# Mutations in a minibinder against a clostridial ribonuclease P protein

The starting design was a helical minibinder of 94 residues, modelled against the protein component of ribonuclease P from Clostridia. All structures and binding effects described here were computed, and none was measured.

Target sequence: MKVPEKIKKNYLFKKVYSKGKYYAESCLVLYVLKNNEDTNKVGYSVSKKIGNSVKRNRVKRLMRENFRKISDKIKPGYLIVFTARPKSSEASYYDIEREMINAVKRARLFKEDVE

Starting design: SEEEELKETMIDAVRKLEDLSDEQKEEYIRRIRSANMRELAKIQEELRYASGLEDILGGLFEGEEEEEGQFLKEVRSMPLDEQANFLMALAAIL

The two are predicted to dock like this:
């Protein structure tokens, strides 16, 4: 890789926040922007308002683990960012799971169901 | 028009900024409605500062102040409609 990882993360967040659509839940916000690639790029961010580094890393890990479980069901070709809201500091794994699924549904990011 | 769409986006963002009092929101909305493009750019800068968005941006950069400064510089160079969308996106986190 010739481009530093932080530069890539800033590009992802800058583009998605400035040009994408967002879908807010009570403990997280999903940001989505269609791109011209065949794969998805995913980022996670946690506001410093959530707490110390231990609390922020926990929330980030919960978001990452929950998305990994559904990522193969997501339409390809999107820039995707999940940002934790302050309320997530008290969120359970299941709270994050529920809200992530709701946000992805509202954004119509799930592949069409196989009937 | 593009200018009116920008104003509506900025007004929507102001309404979501919980750090602003109702009086501050009303004043910003009044200023936005009467502003020209140069004035809109100044109002966006004020709103980014007033909204507490620095805490959100700090989370994005993991405490790297130099990269945060460079990122904000890039935001200021964006087209105004993109700057307004950026403000809206961050306000949704609050």
């Amino acid at each position: 890789m010739k481009v530093p990882e932080k530069i890539k993360k800033n590009y992802l967040f800058k583009k998605v926040y400035s040009k994408g659509k967002y879908y807010a839940e009570s403990c997280l916000v999903l940001y989505v922007l269609k791109n011209n690639e065949d794969t998805n790029k995913v980022g996670y961010s946690v506001s410093k308002k959530i707490g110390n580094s231990v609390k922020r890393n926990r929330v980030k890990r919960l978001m990452r683990e929950n998305f990994r479980k559904i990522s193969d069901k997501i339409k390809p070709g999107y820039l995707i960012v999940f940002t934790a809201r302050p309320k997530s500091s008290e969120a359970s794994y299941y709270d994050i799971e529920r809200e992530m699924i709701n946000a992805v549904k509202r954004a119509r990011l799930f592949k069409e169901d196989v009937e | 028009s593009e200018e009116e769409e920008l104003k509506e986006t900025m007004i929507d963002a102001v309404r979501k900024l919980e750090d602003l009092s109702d009086e501050q929101k009303e004043e910003y909305i009044r200023r936005i409605r009467s502003a020209n493009m140069r004035e809109l750019a100044k109002i966006q800068e004020e709103l980014r500062y007033a909204s507490g968005l620095e805490d959100i941006l700090g989370g994005l950069f993991e405490g790297e102040e130099e990269e945060e400064g460079q990122f904000l510089k890039e935001v200021r160079s964006m087209p105004l409609d993109e700057q307004a969308n950026f403000l809206m996106a961050l306000a949704a986190i609050l």

The binder met the target mainly through helices 4 to 6. On helix 4, D55 formed a backbone-to-backbone hydrogen bond with target K48, and L60 lay against target F13, Y17 and S45. Helix 5 placed F71 and E74 on target K14. On helix 6, A89, A92 and I93 covered a patch formed by target Y17, Y22 and Y31. Acidic loop residues paired with target lysines nearby.

## Trial 1: I56G

I56G, in helix 4, was predicted to impair binding relative to the starting design. The isoleucine only grazed target S47, yet with glycine the binder could not be placed reliably. Glycine makes a backbone more flexible, so it may have loosened the helix next to D55.

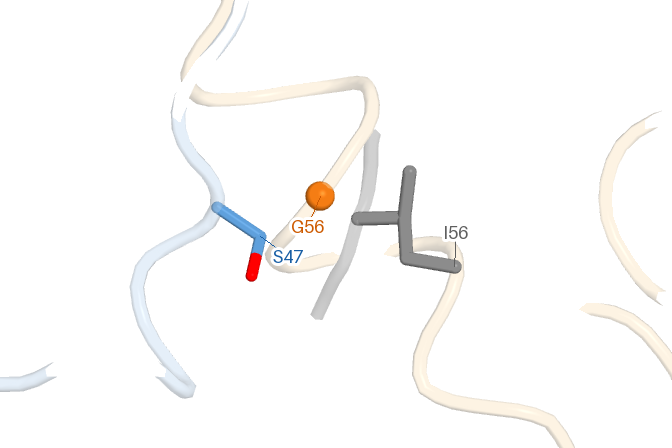
I56G beside target S47, with the old side chain in gray, the new residue in orange and the target in blue. The close-ups each come from a single predicted structure, whose polar contacts are dashed; some don't hold up in repeat predictions, and the text doesn't count them.

## Trial 2: A89S

With A89S, the modelled interaction got stronger. In helix 6, the alanine had rested on target Y17 and Y31, with a backbone hydrogen bond to the latter. Serine kept these contacts and added a hydrogen bond to the backbone of target Y17, suggesting that the site had room for a small polar group.

Elsewhere, L60 shifted from target Y17 to target K9 and E67 paired with target K6, while F61 left target N10 and L90 left target Y17. This variant became the current lead.

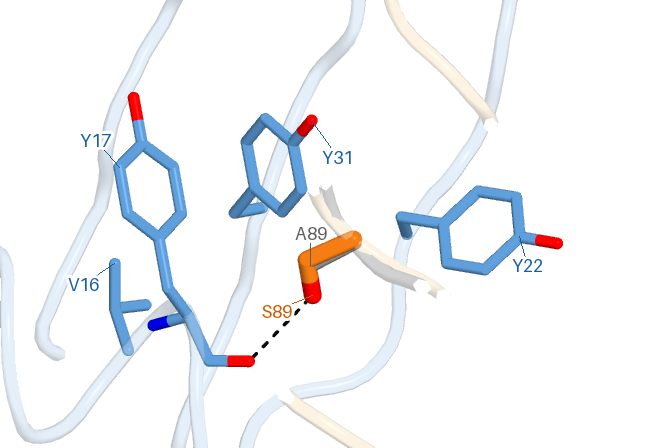
A89S among target V16, Y17, Y22 and Y31.

## Trial 3: G58E

G58E was expected to reduce affinity. The helix 4 glycine had scarcely reached target K48, whereas glutamate lay along that lysine and formed a salt bridge with it. However, the bridges from E62 to target R56 and from E64 to target K9 disappeared. The new ion pair may have come at the expense of the neighbouring loop's fit.

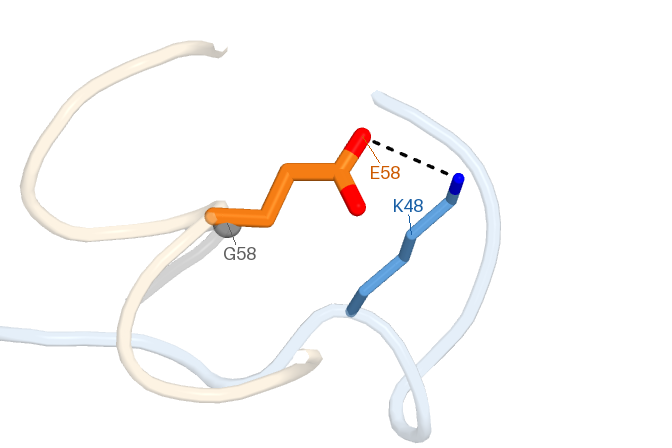
G58E next to target K48.

## Trial 4: E74K

The E74K variant was expected to be a weaker binder than the current lead. Position 74, on helix 5, still touched target K14, but the salt bridge was gone, as was the backbone hydrogen bond from A92 to target R85. Replacing an attractive charge pair with two adjacent lysines probably accounted for the decline.

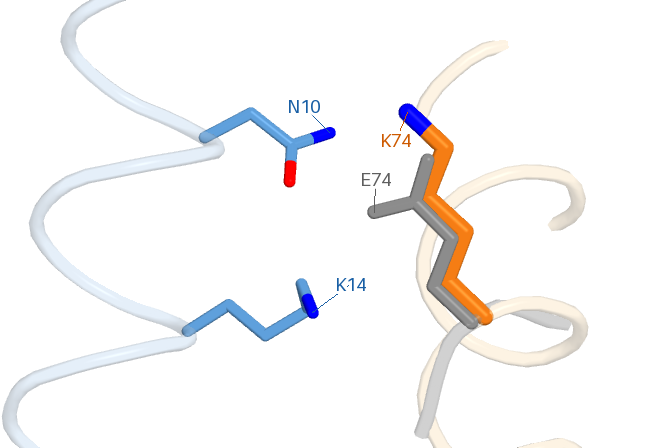
E74K with target N10 and K14.

## Trial 5: I93W

I93W was predicted to impair binding severely. Near the end of helix 6, isoleucine had fitted against target Y31 and T83 while its backbone hydrogen-bonded to target R85. The tryptophan variant had no dependable binding orientation, possibly because the bulky indole ring could not fit against the target's strands.

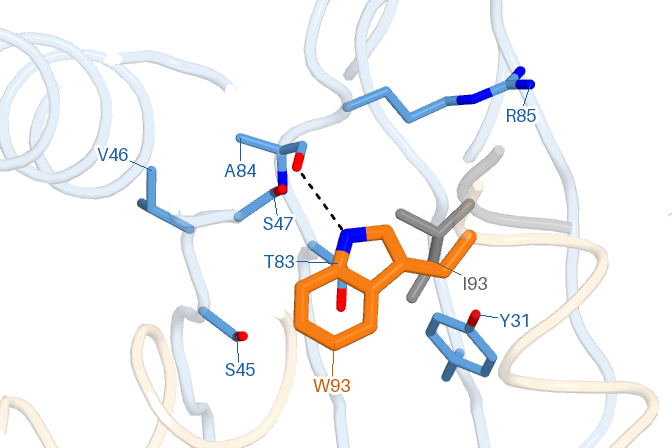
I93W surrounded by target Y31, S45 to S47 and T83 to R85.

## Trial 6: E82A

The modelled interaction got weaker with E82A. This helix 6 glutamate had lain against target K19 in a salt bridge, whereas alanine merely brushed target S18. E64 also lost its bridge to target K9. Both the reach and the charge of glutamate seemed useful here.

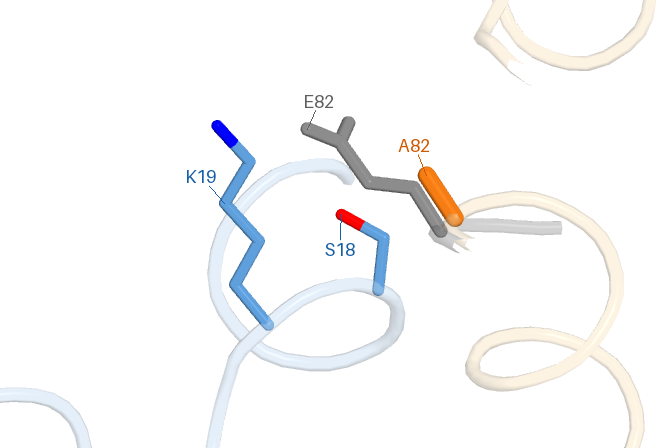
E82A near target S18 and K19.

## Trial 7: L53M

L53M was predicted to improve binding. Neither leucine nor methionine made lasting contact with the target from this helix 4 position, although L94 gained a backbone hydrogen bond to target R85. The flexible methionine may have adjusted the binder's internal packing, but the contacts offered no direct explanation. The current lead now carried L53M+A89S.

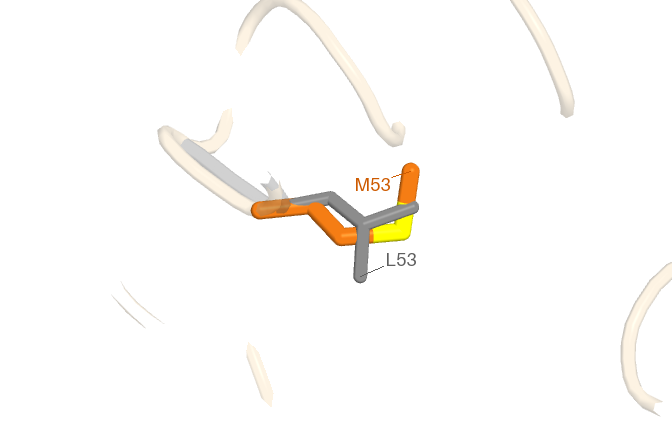
L53M, with no target residue near enough to show.

## Trial 8: E74Y

E74Y was expected to reduce affinity sharply. Glutamate had provided both packing and a salt bridge at target K14, and with tyrosine the complex could not be modelled with confidence. Together with E74K, this suggested that the position needed a negative charge, with the large ring perhaps adding a steric cost.

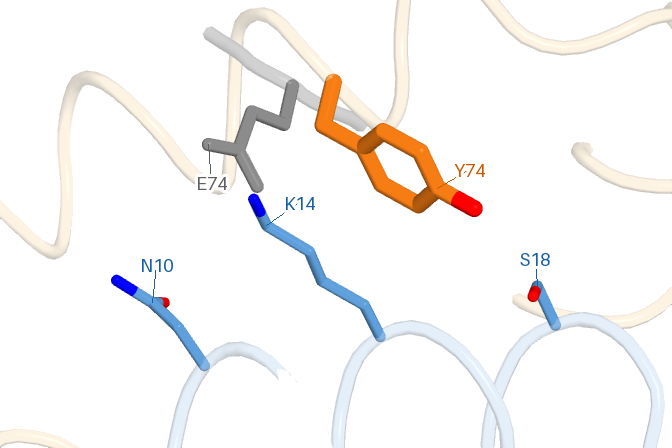
E74Y with target N10, K14 and S18.

## Trial 9: A92E

A92E was expected to give a much weaker binder. Like alanine, glutamate touched target Y22 from helix 6 and kept the backbone hydrogen bond to target R85, and it even added a hydrogen bond to that tyrosine. Yet L60 lost its hold on target K9, and L94 its bond to target R85. Accommodating the longer side chain may have displaced the binder enough to outweigh the local gain.

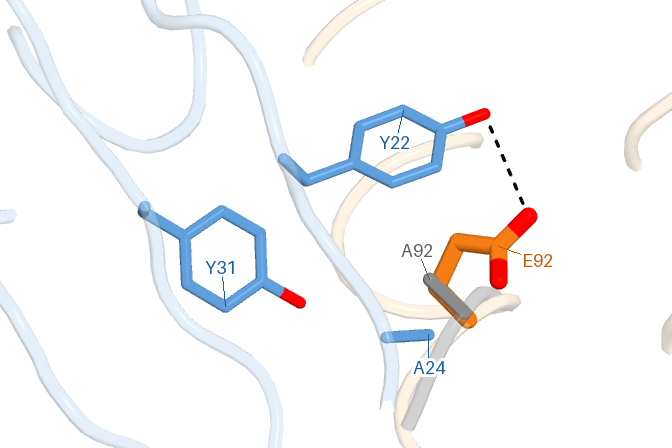
A92E beside target Y22, A24 and Y31.

## Trial 10: D55L

With D55L, the modelled interaction got far weaker. Aspartate had sat against target K49 and shared a main-chain hydrogen bond with target K48, while the leucine variant had no reliable placement. Leucine has the same backbone groups, so the short acidic side chain probably helped to position helix 4 at these lysines.

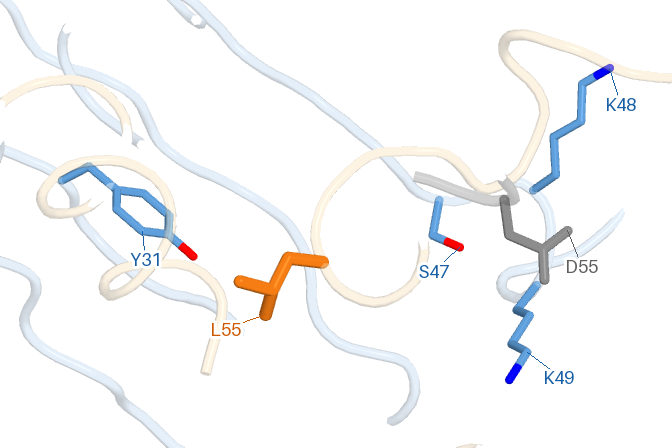
D55L overlaid on the earlier design's pose, with target Y31, S47, K48 and K49.

## Trial 11: S51A

S51A, in helix 3, was expected to enhance affinity. Neither residue engaged the target consistently, and the contacts did not explain the gain. Alanine favors helices more than serine does and may have steadied the segment leading into helix 4. The mutation was kept, making S51A+L53M+A89S the current lead.

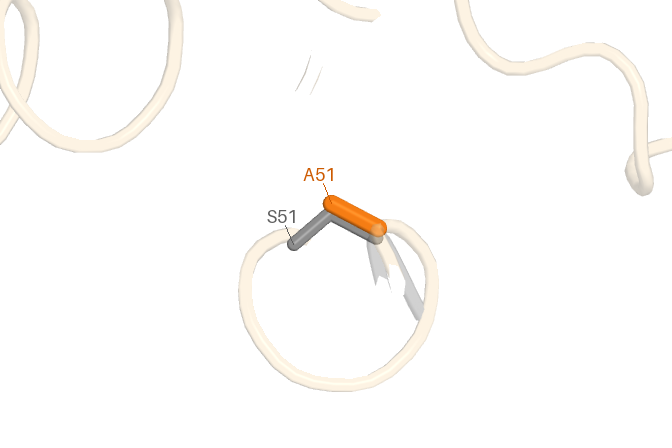
S51A, with no target residue within drawing range.

## Trial 12: V14A

V14A was predicted to leave binding essentially unchanged. This helix 1 position had no persistent target contact with either side chain, and the smaller one appeared to be tolerated. The mutation was not carried forward.

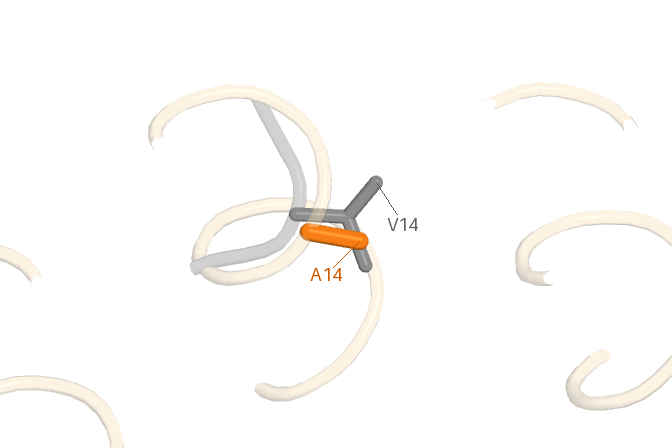
V14A, with no target residue close enough to appear.

## Trial 13: R48F

Binder mutation R48F was predicted to impair binding greatly. Neither residue held a target contact from this site in helix 3, but L60 and F61 no longer packed against target K9, and E64 lost its salt bridge there. Exchanging a charged side chain for an aromatic one may have disturbed the fold that presented these residues.

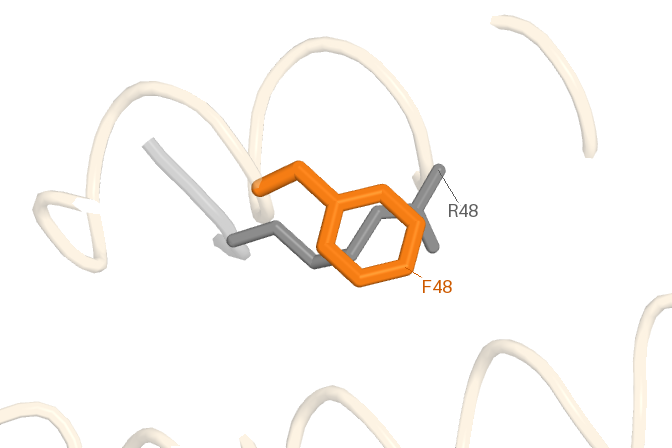
R48F, with no target residue near enough to show.

## Trial 14: T9I

Expected affinity stayed about the same with T9I. Neither threonine nor the more hydrophobic isoleucine made regular contact with the target from helix 1, and the current lead was retained.

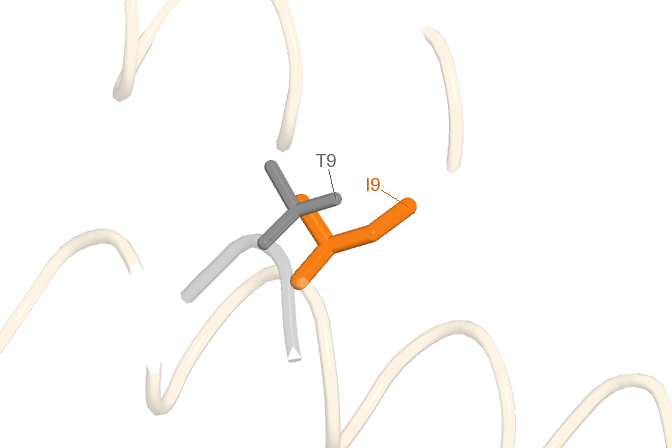
T9I, with no target residue within drawing range.

## Trial 15: E54P

E54P made the modelled interaction much weaker. Position 54 had no stable target contact before or after, but the contacts along helix 4 were rearranged. The backbone bond to target K48 passed from D55 to G58, I56 and G59 gained backbone bonds to target S47 and target R56 respectively, and L60 let go of target K9. Proline lacks an amide hydrogen and restricts the backbone, so it probably forced this segment into a poorer register.

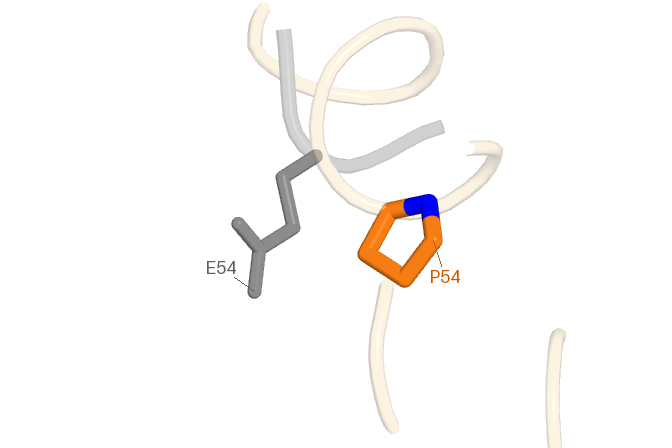
E54P, with no target residue close enough to appear.

## Trial 16: S89A

S89A, which restored the original residue, was expected to reduce affinity. Alanine still rested on target Y17 and Y31, but the hydrogen bond to the backbone of target Y17 vanished, and M88 left target Y22. This supported a role for the serine hydroxyl in the newer background as well, and S89 was kept.

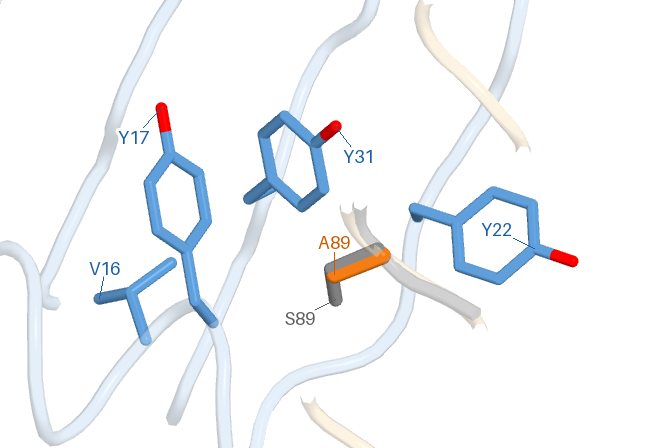
S89A among target V16, Y17, Y22 and Y31.

## Trial 17: E8R

The E8R variant was expected to bind about as well as the current lead and was not adopted. Neither residue had a lasting target partner, which may explain why reversing a charge here in helix 1 mattered so little.

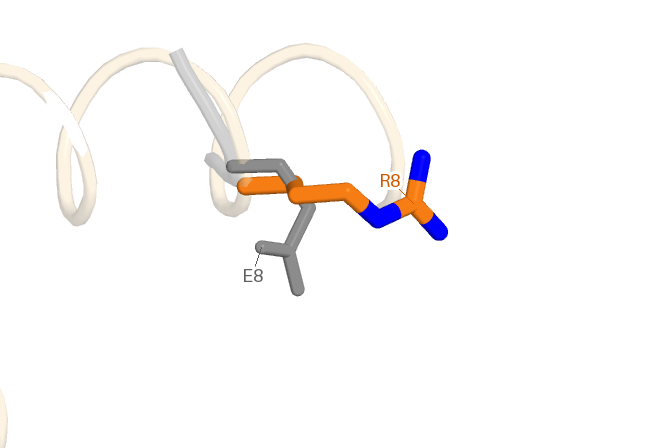
E8R, with no target residue near enough to show.

## Trial 18: I56G

I56G, now made on S51A+L53M+A89S, was predicted to impair binding severely. Isoleucine only brushed target Y17 and S47, but glycine again left the binder's placement uncertain. A loss in both backgrounds suggested that I56 supported the shape of helix 4 in a way its slight target contact did not reveal.

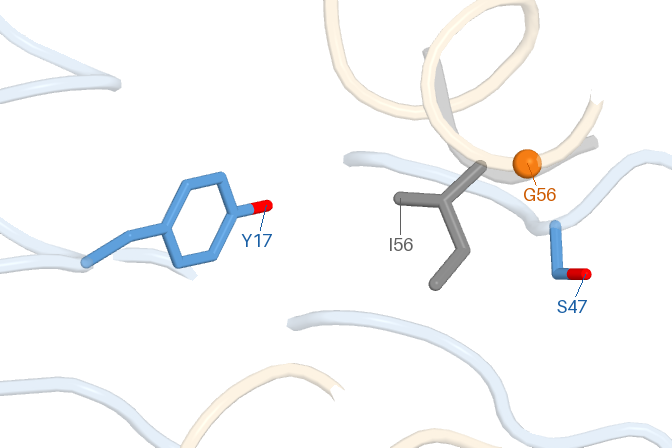
I56G with target Y17 and S47.

## Trial 19: E62R

E62R was expected to yield a weaker binder. The loop glutamate had formed a salt bridge with target R56, whereas arginine brought a positive charge close to target K60. E64 also switched from target K9 to target K6, and F61 lost contact with target K9. Repulsion from this basic surface was the likely cause, and the current lead stood.

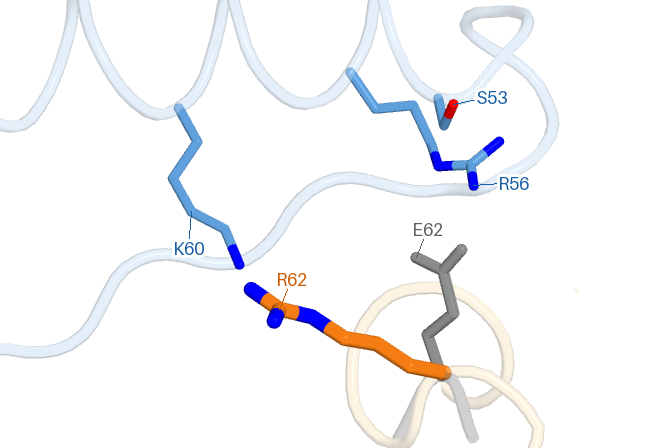
E62R near target S53, R56 and K60.

## The resulting design

The best design overall carried S51A+L53M+A89S. It was predicted to bind far better than the starting design, and its interface was modelled with confidence.

Final sequence: SEEEELKETMIDAVRKLEDLSDEQKEEYIRRIRSANMRELAKIQEELRYAAGMEDILGGLFEGEEEEEGQFLKEVRSMPLDEQANFLMSLAAIL

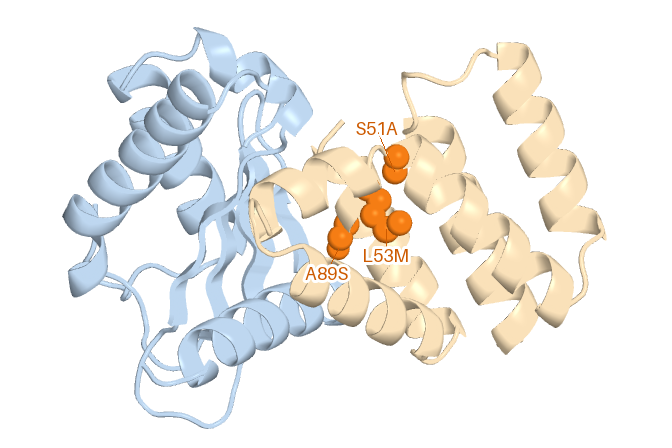
The final complex, with the target in pale blue, the binder in pale orange and the side chains of S51A+L53M+A89S as orange spheres.

## What the target wants from a binder

The predictions favored compact side chains where helix 6 crossed target Y17, Y22 and Y31. Serine at 89 added a hydrogen bond to the target backbone, alanine suited 92 better than glutamate, and isoleucine suited 93 better than tryptophan. L60, F71, M78 and F86 supplied further hydrophobic packing, although these positions were not varied.

Around this patch, the models preferred acidic residues facing the target's basic ones: D55 by target K48 and K49, E62 at target R56, E74 at target K14 and E82 at target K19. Removing or reversing these charges reduced predicted affinity. So did adding glutamate at 58 or 92, where new local bonds came with losses elsewhere.

Behind the interface, the predictions favored A51 and M53 and tolerated the changes tried in helix 1. They argued against proline at 54, glycine at 56 and phenylalanine at binder position 48, probably because helix 4 and the following loop had to keep their shape to meet target K48 and K9.